# Tuning a nanobody against a Marinobacter DUF4367 protein

The target is a DUF4367 domain-containing protein from Marinobacter, or possibly one domain of it. The site in question combines a face of beta strands with neighboring helices and loops, mixing hydrophobic side chains with polar and charged ones.

Target sequence: MKRSCTLLLLSLLFSTAACSSPPVKNTQYDALTAEHVAQFSLSPVATLRIPIEDLSGVKVIGGQGLTFIYPDGSNLYFQSVMASAMGFPDANLHDWPLYLFGLKSGEGSDDAFVQEAMKSKRYVVDEDIAPREIRVFPTHNGKGYWALGPEKSLIVLTDENDTSQLIMINVSGMSEVQIKEIIKGVI

The binder is a nanobody of 123 residues, which starts as: QVQLQESGGGLVQAGDSLRLSCAASGRDSSIPAMGWFRQAPGKEREFVAASSFITNYADSVKGRFTISRNNAKNTVYLQMNSLKPEDTAVYYCVAQRGGVFLGGNPYGFNLYWGQGTQVTVSS

The two are predicted to dock like this:
Amino acid sequence: MKRSCTLLLLSLLFSTAACSSPPVKNTQYDALTAEHVAQFSLSPVATLRIPIEDLSGVKVIGGQGLTFIYPDGSNLYFQSVMASAMGFPDANLHDWPLYLFGLKSGEGSDDAFVQEAMKSKRYVVDEDIAPREIRVFPTHNGKGYWALGPEKSLIVLTDENDTSQLIMINVSGMSEVQIKEIIKGVI
Amino acid sequence: QVQLQESGGGLVQAGDSLRLSCAASGRDSSIPAMGWFRQAPGKEREFVAASSFITNYADSVKGRFTISRNNAKNTVYLQMNSLKPEDTAVYYCVAQRGGVFLGGNPYGFNLYWGQGTQVTVSS
Repeated sequence: MKRSCTLLLLSLLFSTAACSSPPVKNTQYDALTAEHVAQFSLSPVATLRIPIEDLSGVKVIGGQGLTFIYPDGSNLYFQSVMASAMGFPDANLHDWPLYLFGLKSGEGSDDAFVQEAMKSKRYVVDEDIAPREIRVFPTHNGKGYWALGPEKSLIVLTDENDTSQLIMINVSGMSEVQIKEIIKGVI
Repeated sequence: QVQLQESGGGLVQAGDSLRLSCAASGRDSSIPAMGWFRQAPGKEREFVAASSFITNYADSVKGRFTISRNNAKNTVYLQMNSLKPEDTAVYYCVAQRGGVFLGGNPYGFNLYWGQGTQVTVSS
């Protein structure tokens, strides 16, 4: 069961310090086993593989990343985010998902990068995604992080050899099983 | 809790300029990322420009459009120069609370959208 500070304030007590973070679970995922896959590359190190049969009726729209719009209205956005584009060209982006998903505390920091990660945690993760669980998993060249919400998920992938880039996957309207298949295609 | 009001759209000739404005209001009015998307008939919404920690532009408008903002008024502006018939679209103001980069994702999280303002560029 997901816990939310916003929902609990009306029925219980105004104990804002008592809001619990979602549980963190270490997991592992097998690689995609589909016989025929399409590959979508943002760069030599950022490729999403999707079984061809799962692309029937899907629109793929290019831009700053790739937007996949499924016939049922669900969607997926696959992007690479550079530290320079975030306004923090010297930051170690391996730390960003740690603050974003509450694995490391940034409360009271005067570091602009940490402050911005904590704003993103509050508004994007806690208030919008409202995850019931945070999952951490290995990839072939780094780590993945999954904030699993009731309607939305955010997946962040790091590259152990590159502190200046993150891979981000925003998902809306997909089941946990569907999102696991997406993750198998990017590990 | 964020309300966005666009203005400044209209009908112009190719080569003309137009300036769009978008004022943000509502509770918690400090809005770190604001920008513009557009939607032409029969097409998906596409990113145009964003002002957040840095400015960012779609390739199709670089050098012609300039985004700027007045933080005291919580207002973002889009100066559109050298307009082309291909720029004809409804232009939507967008704001994101807690985002560091308002990129090309029209399905981004915690987005607030204006009602849109029509820009029509005749040849």

Numbering runs sequentially along each chain and follows no antibody scheme. At the start, the binder's CDR3 reaches from the target's strands, around Tyr77, to the helix carrying Tyr123. CDR1 also meets target Tyr123, while CDR2 lies against target Ala85, Met86 and Gly87.

All structures and binding outcomes here are computed predictions, not measurements. Each variant is built on the baseline, the best design so far, and compared with it.

## 1. Position 109

Is tryptophan in place of the binder's Phe109 bad news for predicted binding?

Result: Yes, predicted binding suffers. In the baseline, this CDR3 phenylalanine nestles among target Val124, Ile129, Lys152, Ser153 and Asn170, where helix meets strands. The variant has no reliable bound structure, so its contacts are unknown, but the larger indole ring may not fit that space. Phe109 stays.

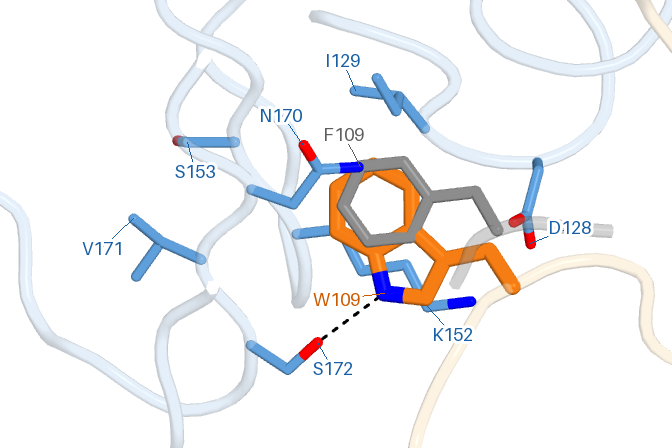
Tryptophan (orange) in place of Phe109 (gray), with target residues in blue, including Ile129, Lys152, Ser153 and Asn170. The close-ups each come from a single predicted structure, whose polar contacts are dashed; the discussion ignores those that don't recur across predictions.

## 2. Position 109

Would serine in place of Phe109 strengthen the binder's modelled grip on the target?

Result: No, it weakens the modelled grip, and the baseline stands. Again the binder cannot be placed with confidence. Serine is small and polar, so it probably leaves bare the hydrophobic surface of target Val124 and Ile129 that the phenyl ring covers.

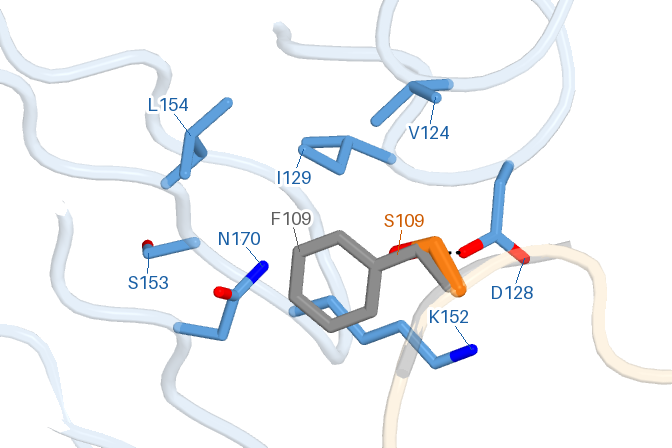
Serine in place of Phe109, shown with target Val124, Ile129, Lys152, Leu154 and Asn170.

## 3. Positions 54 and 109

Would methionine in place of Ile54, together with asparagine in place of Phe109, be expected to give a better binder?

Result: No, a far worse binder is predicted, and neither mutation is kept. In the baseline, Ile54 of CDR2 rests against target Ala85, so the pair alters two separate contact patches. No dependable structure emerges. Losing the aromatic ring and lengthening the CDR2 side chain could both hurt, and this variant alone cannot divide the blame.

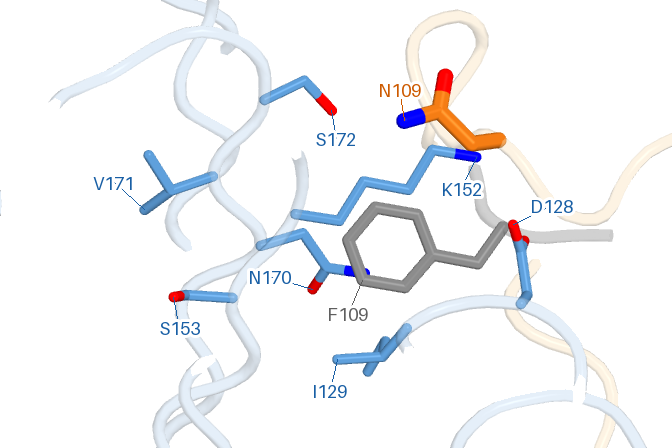
Asparagine in place of Phe109, overlaid on the baseline pose with target Ile129, Lys152, Ser153 and Asn170.

## 4. Position 100

Will threonine in place of Val100 let the binder engage the target more strongly in the model?

Result: No, predicted engagement is far weaker, so Val100 remains. This CDR3 residue sits against target Met86, whereas the variant finds no trustworthy pose. Threonine has nearly the shape of valine, with a hydroxyl replacing one methyl group. That points to polarity as the likely problem, since burying a hydroxyl without a hydrogen-bond partner is costly.

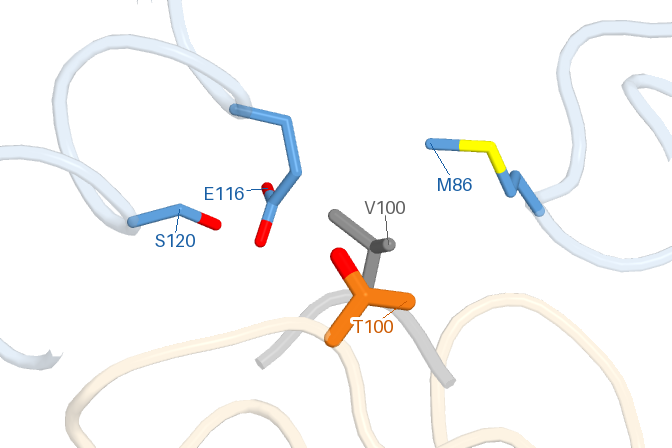
Threonine in place of Val100, overlaid on the baseline pose with target Met86, Glu116 and Ser120.

## 5. Position 109

True or false: asparagine in place of Phe109, on its own, would boost the binder's predicted affinity.

Result: False; predicted affinity goes down, and the baseline holds. The bound arrangement is uncertain, but a polar amide is presumably a poor substitute for a ring lying against target Val124 and Ile129. The loss is smaller than in variant 3, which suggests that methionine at binder position 54 adds harm of its own there.

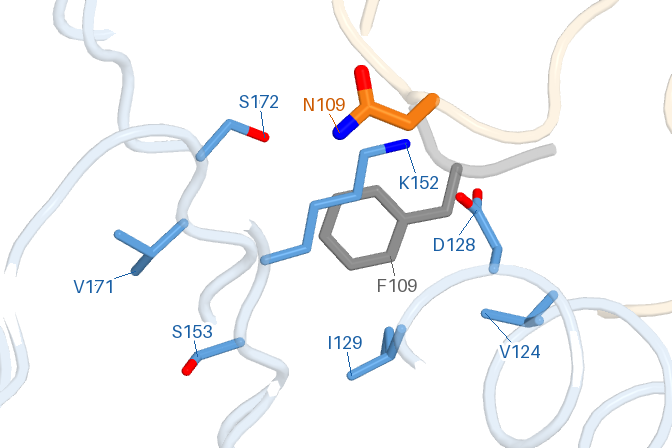
Asparagine in place of Phe109, laid onto the baseline pose beside target Val124, Ile129, Lys152 and Ser153.

## 6. Position 32

True or false: threonine in place of the binder's Pro32 strengthens computed binding.

Result: True, computed binding improves. Pro32, in CDR1, has no consistent contact with the target, and threonine only grazes target Glu116 and Lys119. Elsewhere, binder Ser30 comes to lie against target Tyr123, while binder Arg97 loses its hydrogen bond to that tyrosine. Because proline restricts the backbone, the benefit may come from letting the loop settle differently. Thr32 joins the baseline.

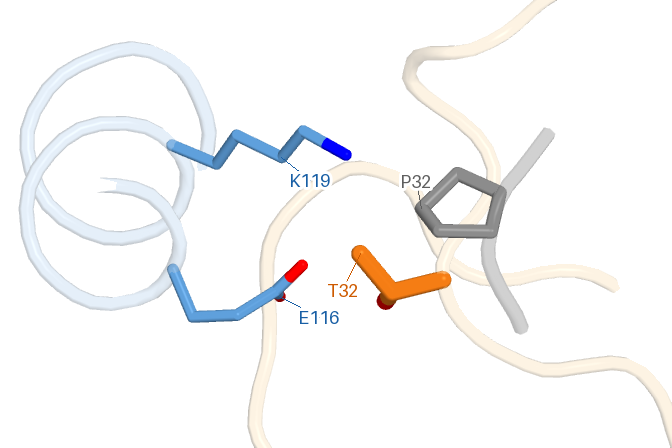
Threonine in place of Pro32, with target Glu116 and Lys119.

## 7. Position 54

Does valine in place of the binder's Ile54 spell trouble for predicted binding?

Result: No, it is good news: predicted binding rises. Both side chains rest against target Ala85, so the contacts do not explain the gain. Valine keeps the branched, hydrophobic character with one carbon fewer. A preference for a compact residue would also fit the apparent cost of methionine here. Val54 is carried forward.

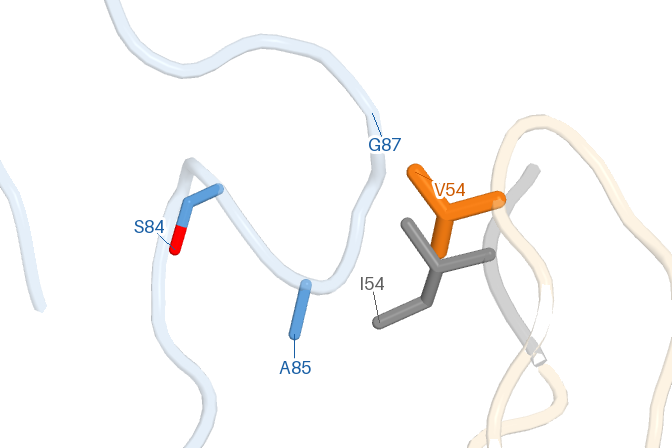
Valine in place of Ile54, with target Ser84, Ala85 and Gly87.

## 8. Position 106

Would serine in place of Pro106 tighten the binder's predicted hold on the target?

Result: No, the predicted hold is much weaker, and Pro106 stays. This CDR3 proline only brushes target Thr67, and the variant yields no credible complex. So light a contact hardly explains so large a loss. More likely the rigid ring shapes the loop, positioning binder Asn105 and Tyr107 on the target's strands.

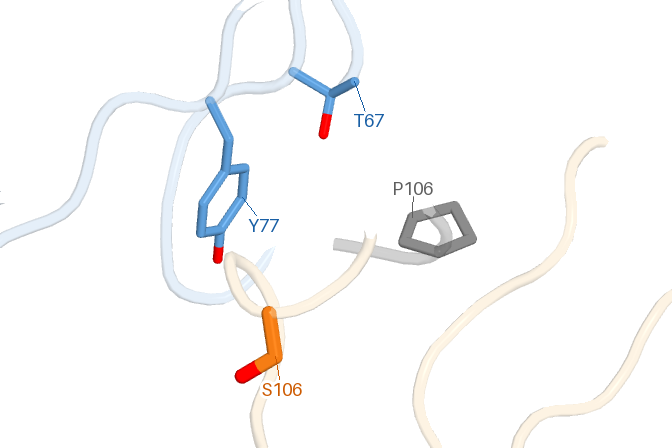
Serine in place of Pro106, overlaid on the baseline pose with target Thr67 and Tyr77.

## 9. Positions 32 and 100

Would histidine in place of Thr32, with isoleucine in place of Val100, give a better predicted binder than the baseline?

Result: No, a worse binder is predicted, and both mutations are dropped. In the current baseline, Thr32 leans on target Lys119, whereas histidine hydrogen-bonds to target Glu116. Val100 contacts target Met86 and Trp96, whereas isoleucine meets target Met168. The extra carbon may disturb a close hydrophobic fit, but either mutation could be responsible.

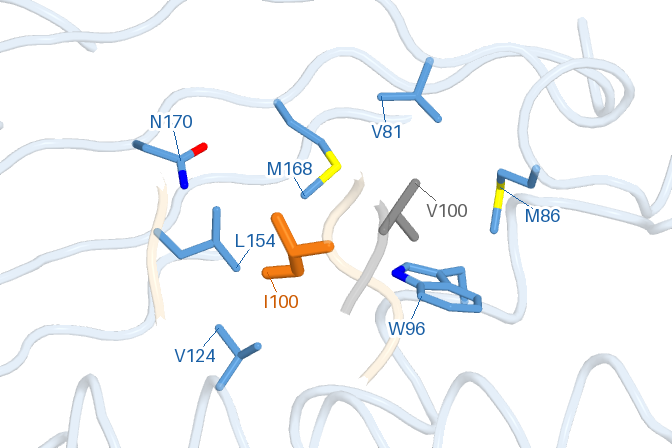
Isoleucine in place of Val100, among target residues including Val81, Met86, Trp96 and Met168.

## 10. Position 53

Will arginine in place of the binder's Phe53 make for stronger modelled engagement?

Result: Yes, the binder is predicted to engage more strongly. In the baseline, this CDR2 phenylalanine touches target Phe88 and Glu116, and arginine keeps only the Phe88 contact. Arginine can lie against an aromatic ring, and its positive charge may suit the nearby glutamate. No salt bridge appears, however, so that explanation is tentative. Arg53 enters the baseline.

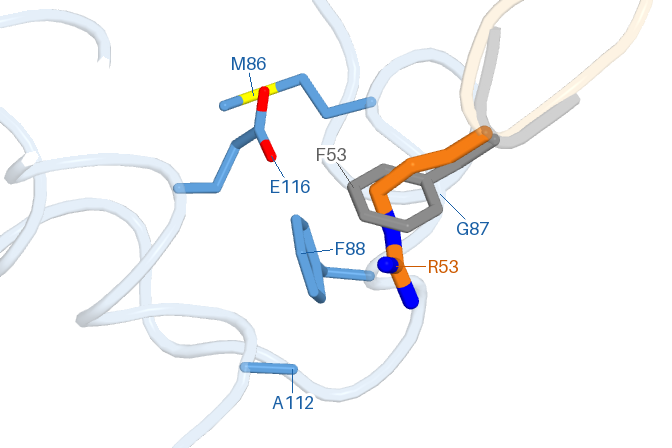
Arginine in place of Phe53, with target Met86, Gly87, Phe88, Ala112 and Glu116.

## 11. Position 29

True or false: lysine in place of Ser29 would raise the binder's computed affinity.

Result: False; computed affinity stays about level, and Ser29 is retained. Either residue at this CDR1 position makes only glancing contact with target Lys119. The longer, charged side chain probably points into solvent, where it would make little difference.

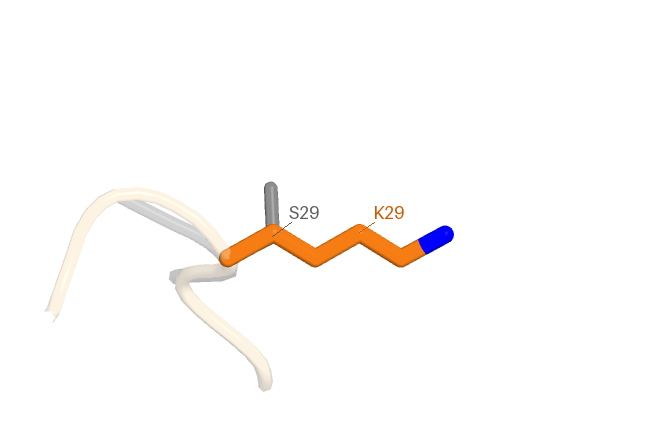
Lysine in place of Ser29, with no target residue near enough to be drawn.

## 12. Positions 108 and 110

True or false: alanine in place of Gly108, with serine in place of Asn110, strengthens the nanobody's predicted binding.

Result: True, predicted binding improves, and both CDR3 mutations are adopted. Position 108 has no stable target contact before or after. Asn110 hydrogen-bonds to target Glu127 and the backbone of Tyr123, and rests against Asp128. Serine gives these up and settles against target Val124, while the binder's backbone hydrogen bond to Asp128 persists.

Farther away, binder Asn56 gains a hydrogen bond to target Gln64, and binder Val54 leaves target Ala85, suggesting a shift in seating. Alanine may stiffen the loop and serine may allow a closer fit, but neither is tested alone.

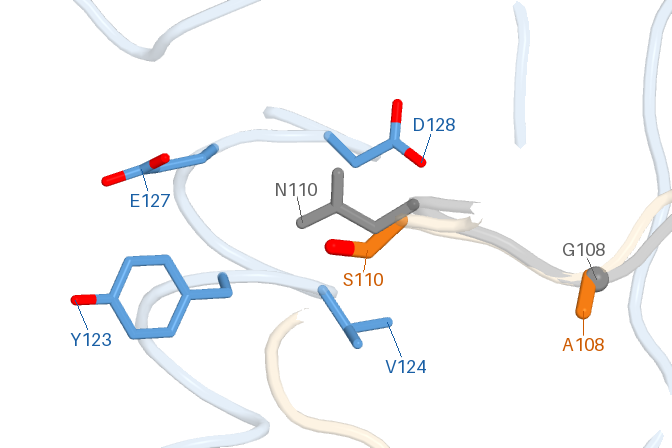
Serine in place of Asn110 and alanine in place of Gly108, with target Tyr123, Val124, Glu127 and Asp128.

## 13. Position 29

Is aspartate in place of the binder's Ser29 bad news for modelled binding?

Result: No, the news is neutral: modelled binding hardly moves, and Ser29 stays. In the current baseline, this residue hydrogen-bonds to target Lys119 through its own backbone. Aspartate does the same and forms no salt bridge despite the opposite charges. Framework Phe47 of the binder picks up a contact with target Gln64, without evident benefit.

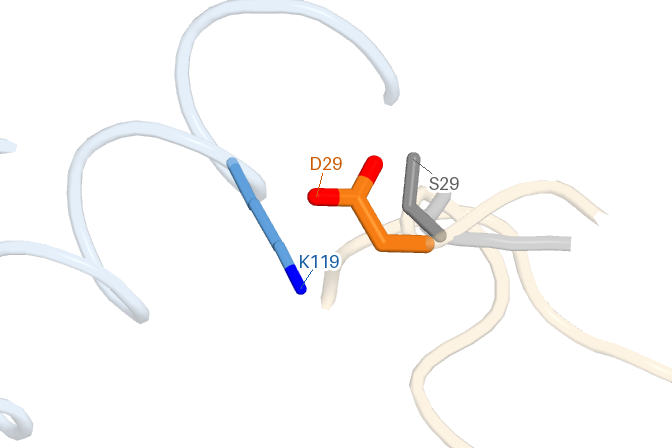
Aspartate in place of Ser29, with target Lys119.

## 14. Position 29

Would threonine in place of Ser29 strengthen the binder's predicted grip?

Result: No, predicted binding stays roughly where it is, and the baseline is unchanged. The backbone hydrogen bond to target Lys119 fades to a faint touch. Since that carries no clear penalty, the bond probably contributes little.

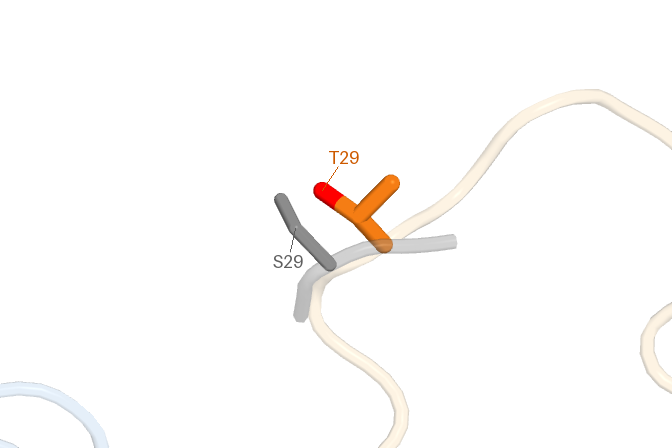
Threonine in place of Ser29, with no target residue close enough to appear.

## 15. Positions 97 and 107

Would ordering a variant with leucine in place of Arg97 and histidine in place of Tyr107 be expected to give a better binder?

Result: No, an equivalent binder is expected, and neither CDR3 mutation is kept. Leucine preserves the contact of Arg97 with target Tyr123 but loses its salt bridge to Glu127. Histidine still meets target Asn75 but lacks the tyrosine's contacts with Thr67 and Ile69. Meanwhile, binder Arg27 forms a salt bridge with target Glu127, and binder Ser30 hydrogen-bonds to target Tyr123. These CDR1 gains may offset the losses.

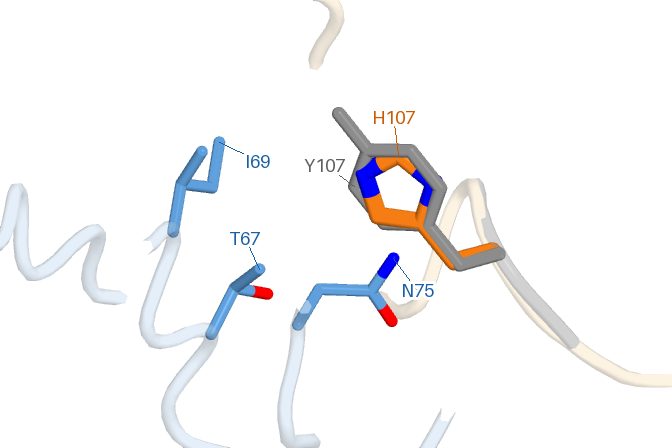
Histidine in place of Tyr107, with target Thr67, Ile69 and Asn75.

## 16. Positions 98 and 105

Will glutamate in place of Gly98, with leucine in place of Asn105, let the binder engage more strongly in the model?

Result: No, it is predicted to engage far less strongly, and the baseline stands. Within CDR3, Gly98 skims target Lys119, Ser120, Tyr123 and Val124, while Asn105 lies against target Tyr77. The variant cannot be placed reliably. A charged side chain may find no room where glycine passes the helix, although the leucine could also be at fault.

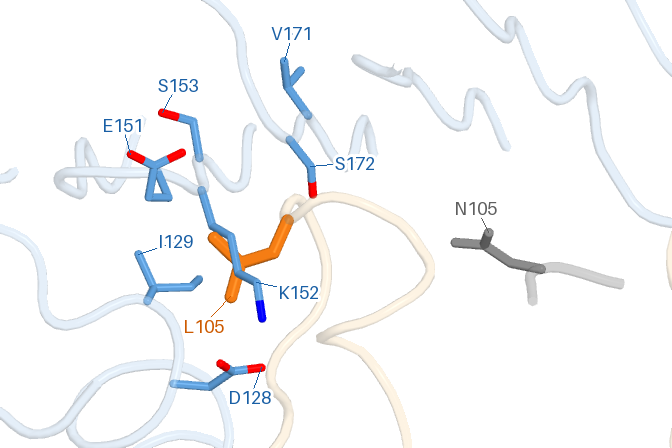
Leucine in place of Asn105, overlaid on the baseline pose, with target Asp128, Ile129, Lys152 and Ser153 among the residues drawn.

## The resulting design and its lessons

The best design overall is variant 12, which is predicted to bind far better than the start and has a confidently modelled interface. It carries Thr32, Arg53, Val54, Ala108 and Ser110.

Final sequence: QVQLQESGGGLVQAGDSLRLSCAASGRDSSITAMGWFRQAPGKEREFVAASSRVTNYADSVKGRFTISRNNAKNTVYLQMNSLKPEDTAVYYCVAQRGGVFLGGNPYAFSLYWGQGTQVTVSS

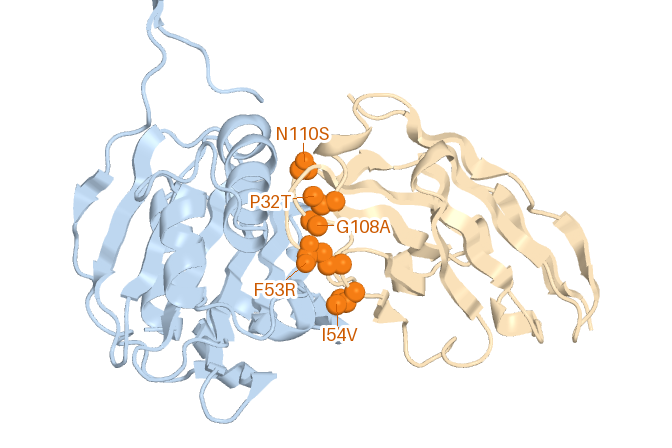
The whole final complex, with the target in pale blue, the binder in pale orange and the side chains that differ from the start as orange spheres.

The predictions favor an interface carried mainly by CDR3. Binder position 109 prefers phenylalanine beside target Val124 and Ile129, and position 100 prefers a small hydrophobic valine against target Met86 and Trp96. Binder Asn105 and Tyr107 cover the target's strands, probably held there by Pro106. Alanine at 108 and serine at 110 are favored as a pair, with the backbone of Ser110 bonded to target Asp128.

Around that core, the predictions favor threonine over proline at binder position 32, arginine at 53 against target Phe88, and compact valine at 54. Salt bridges join binder Glu44 to target Lys59 and binder Arg97 to target Glu127. The first is untested, and the second appears replaceable when binder Arg27 takes over. Position 29 tolerates either charge and offers no predicted gain.

The changes to avoid, on these predictions, are a bulkier ring or a small polar residue at binder position 109, added polarity at 100, and loss of the proline at 106. Methionine at 54, histidine at 32 with isoleucine at 100, and glutamate at 98 with leucine at 105 are also disfavored, though that evidence comes only from paired mutations.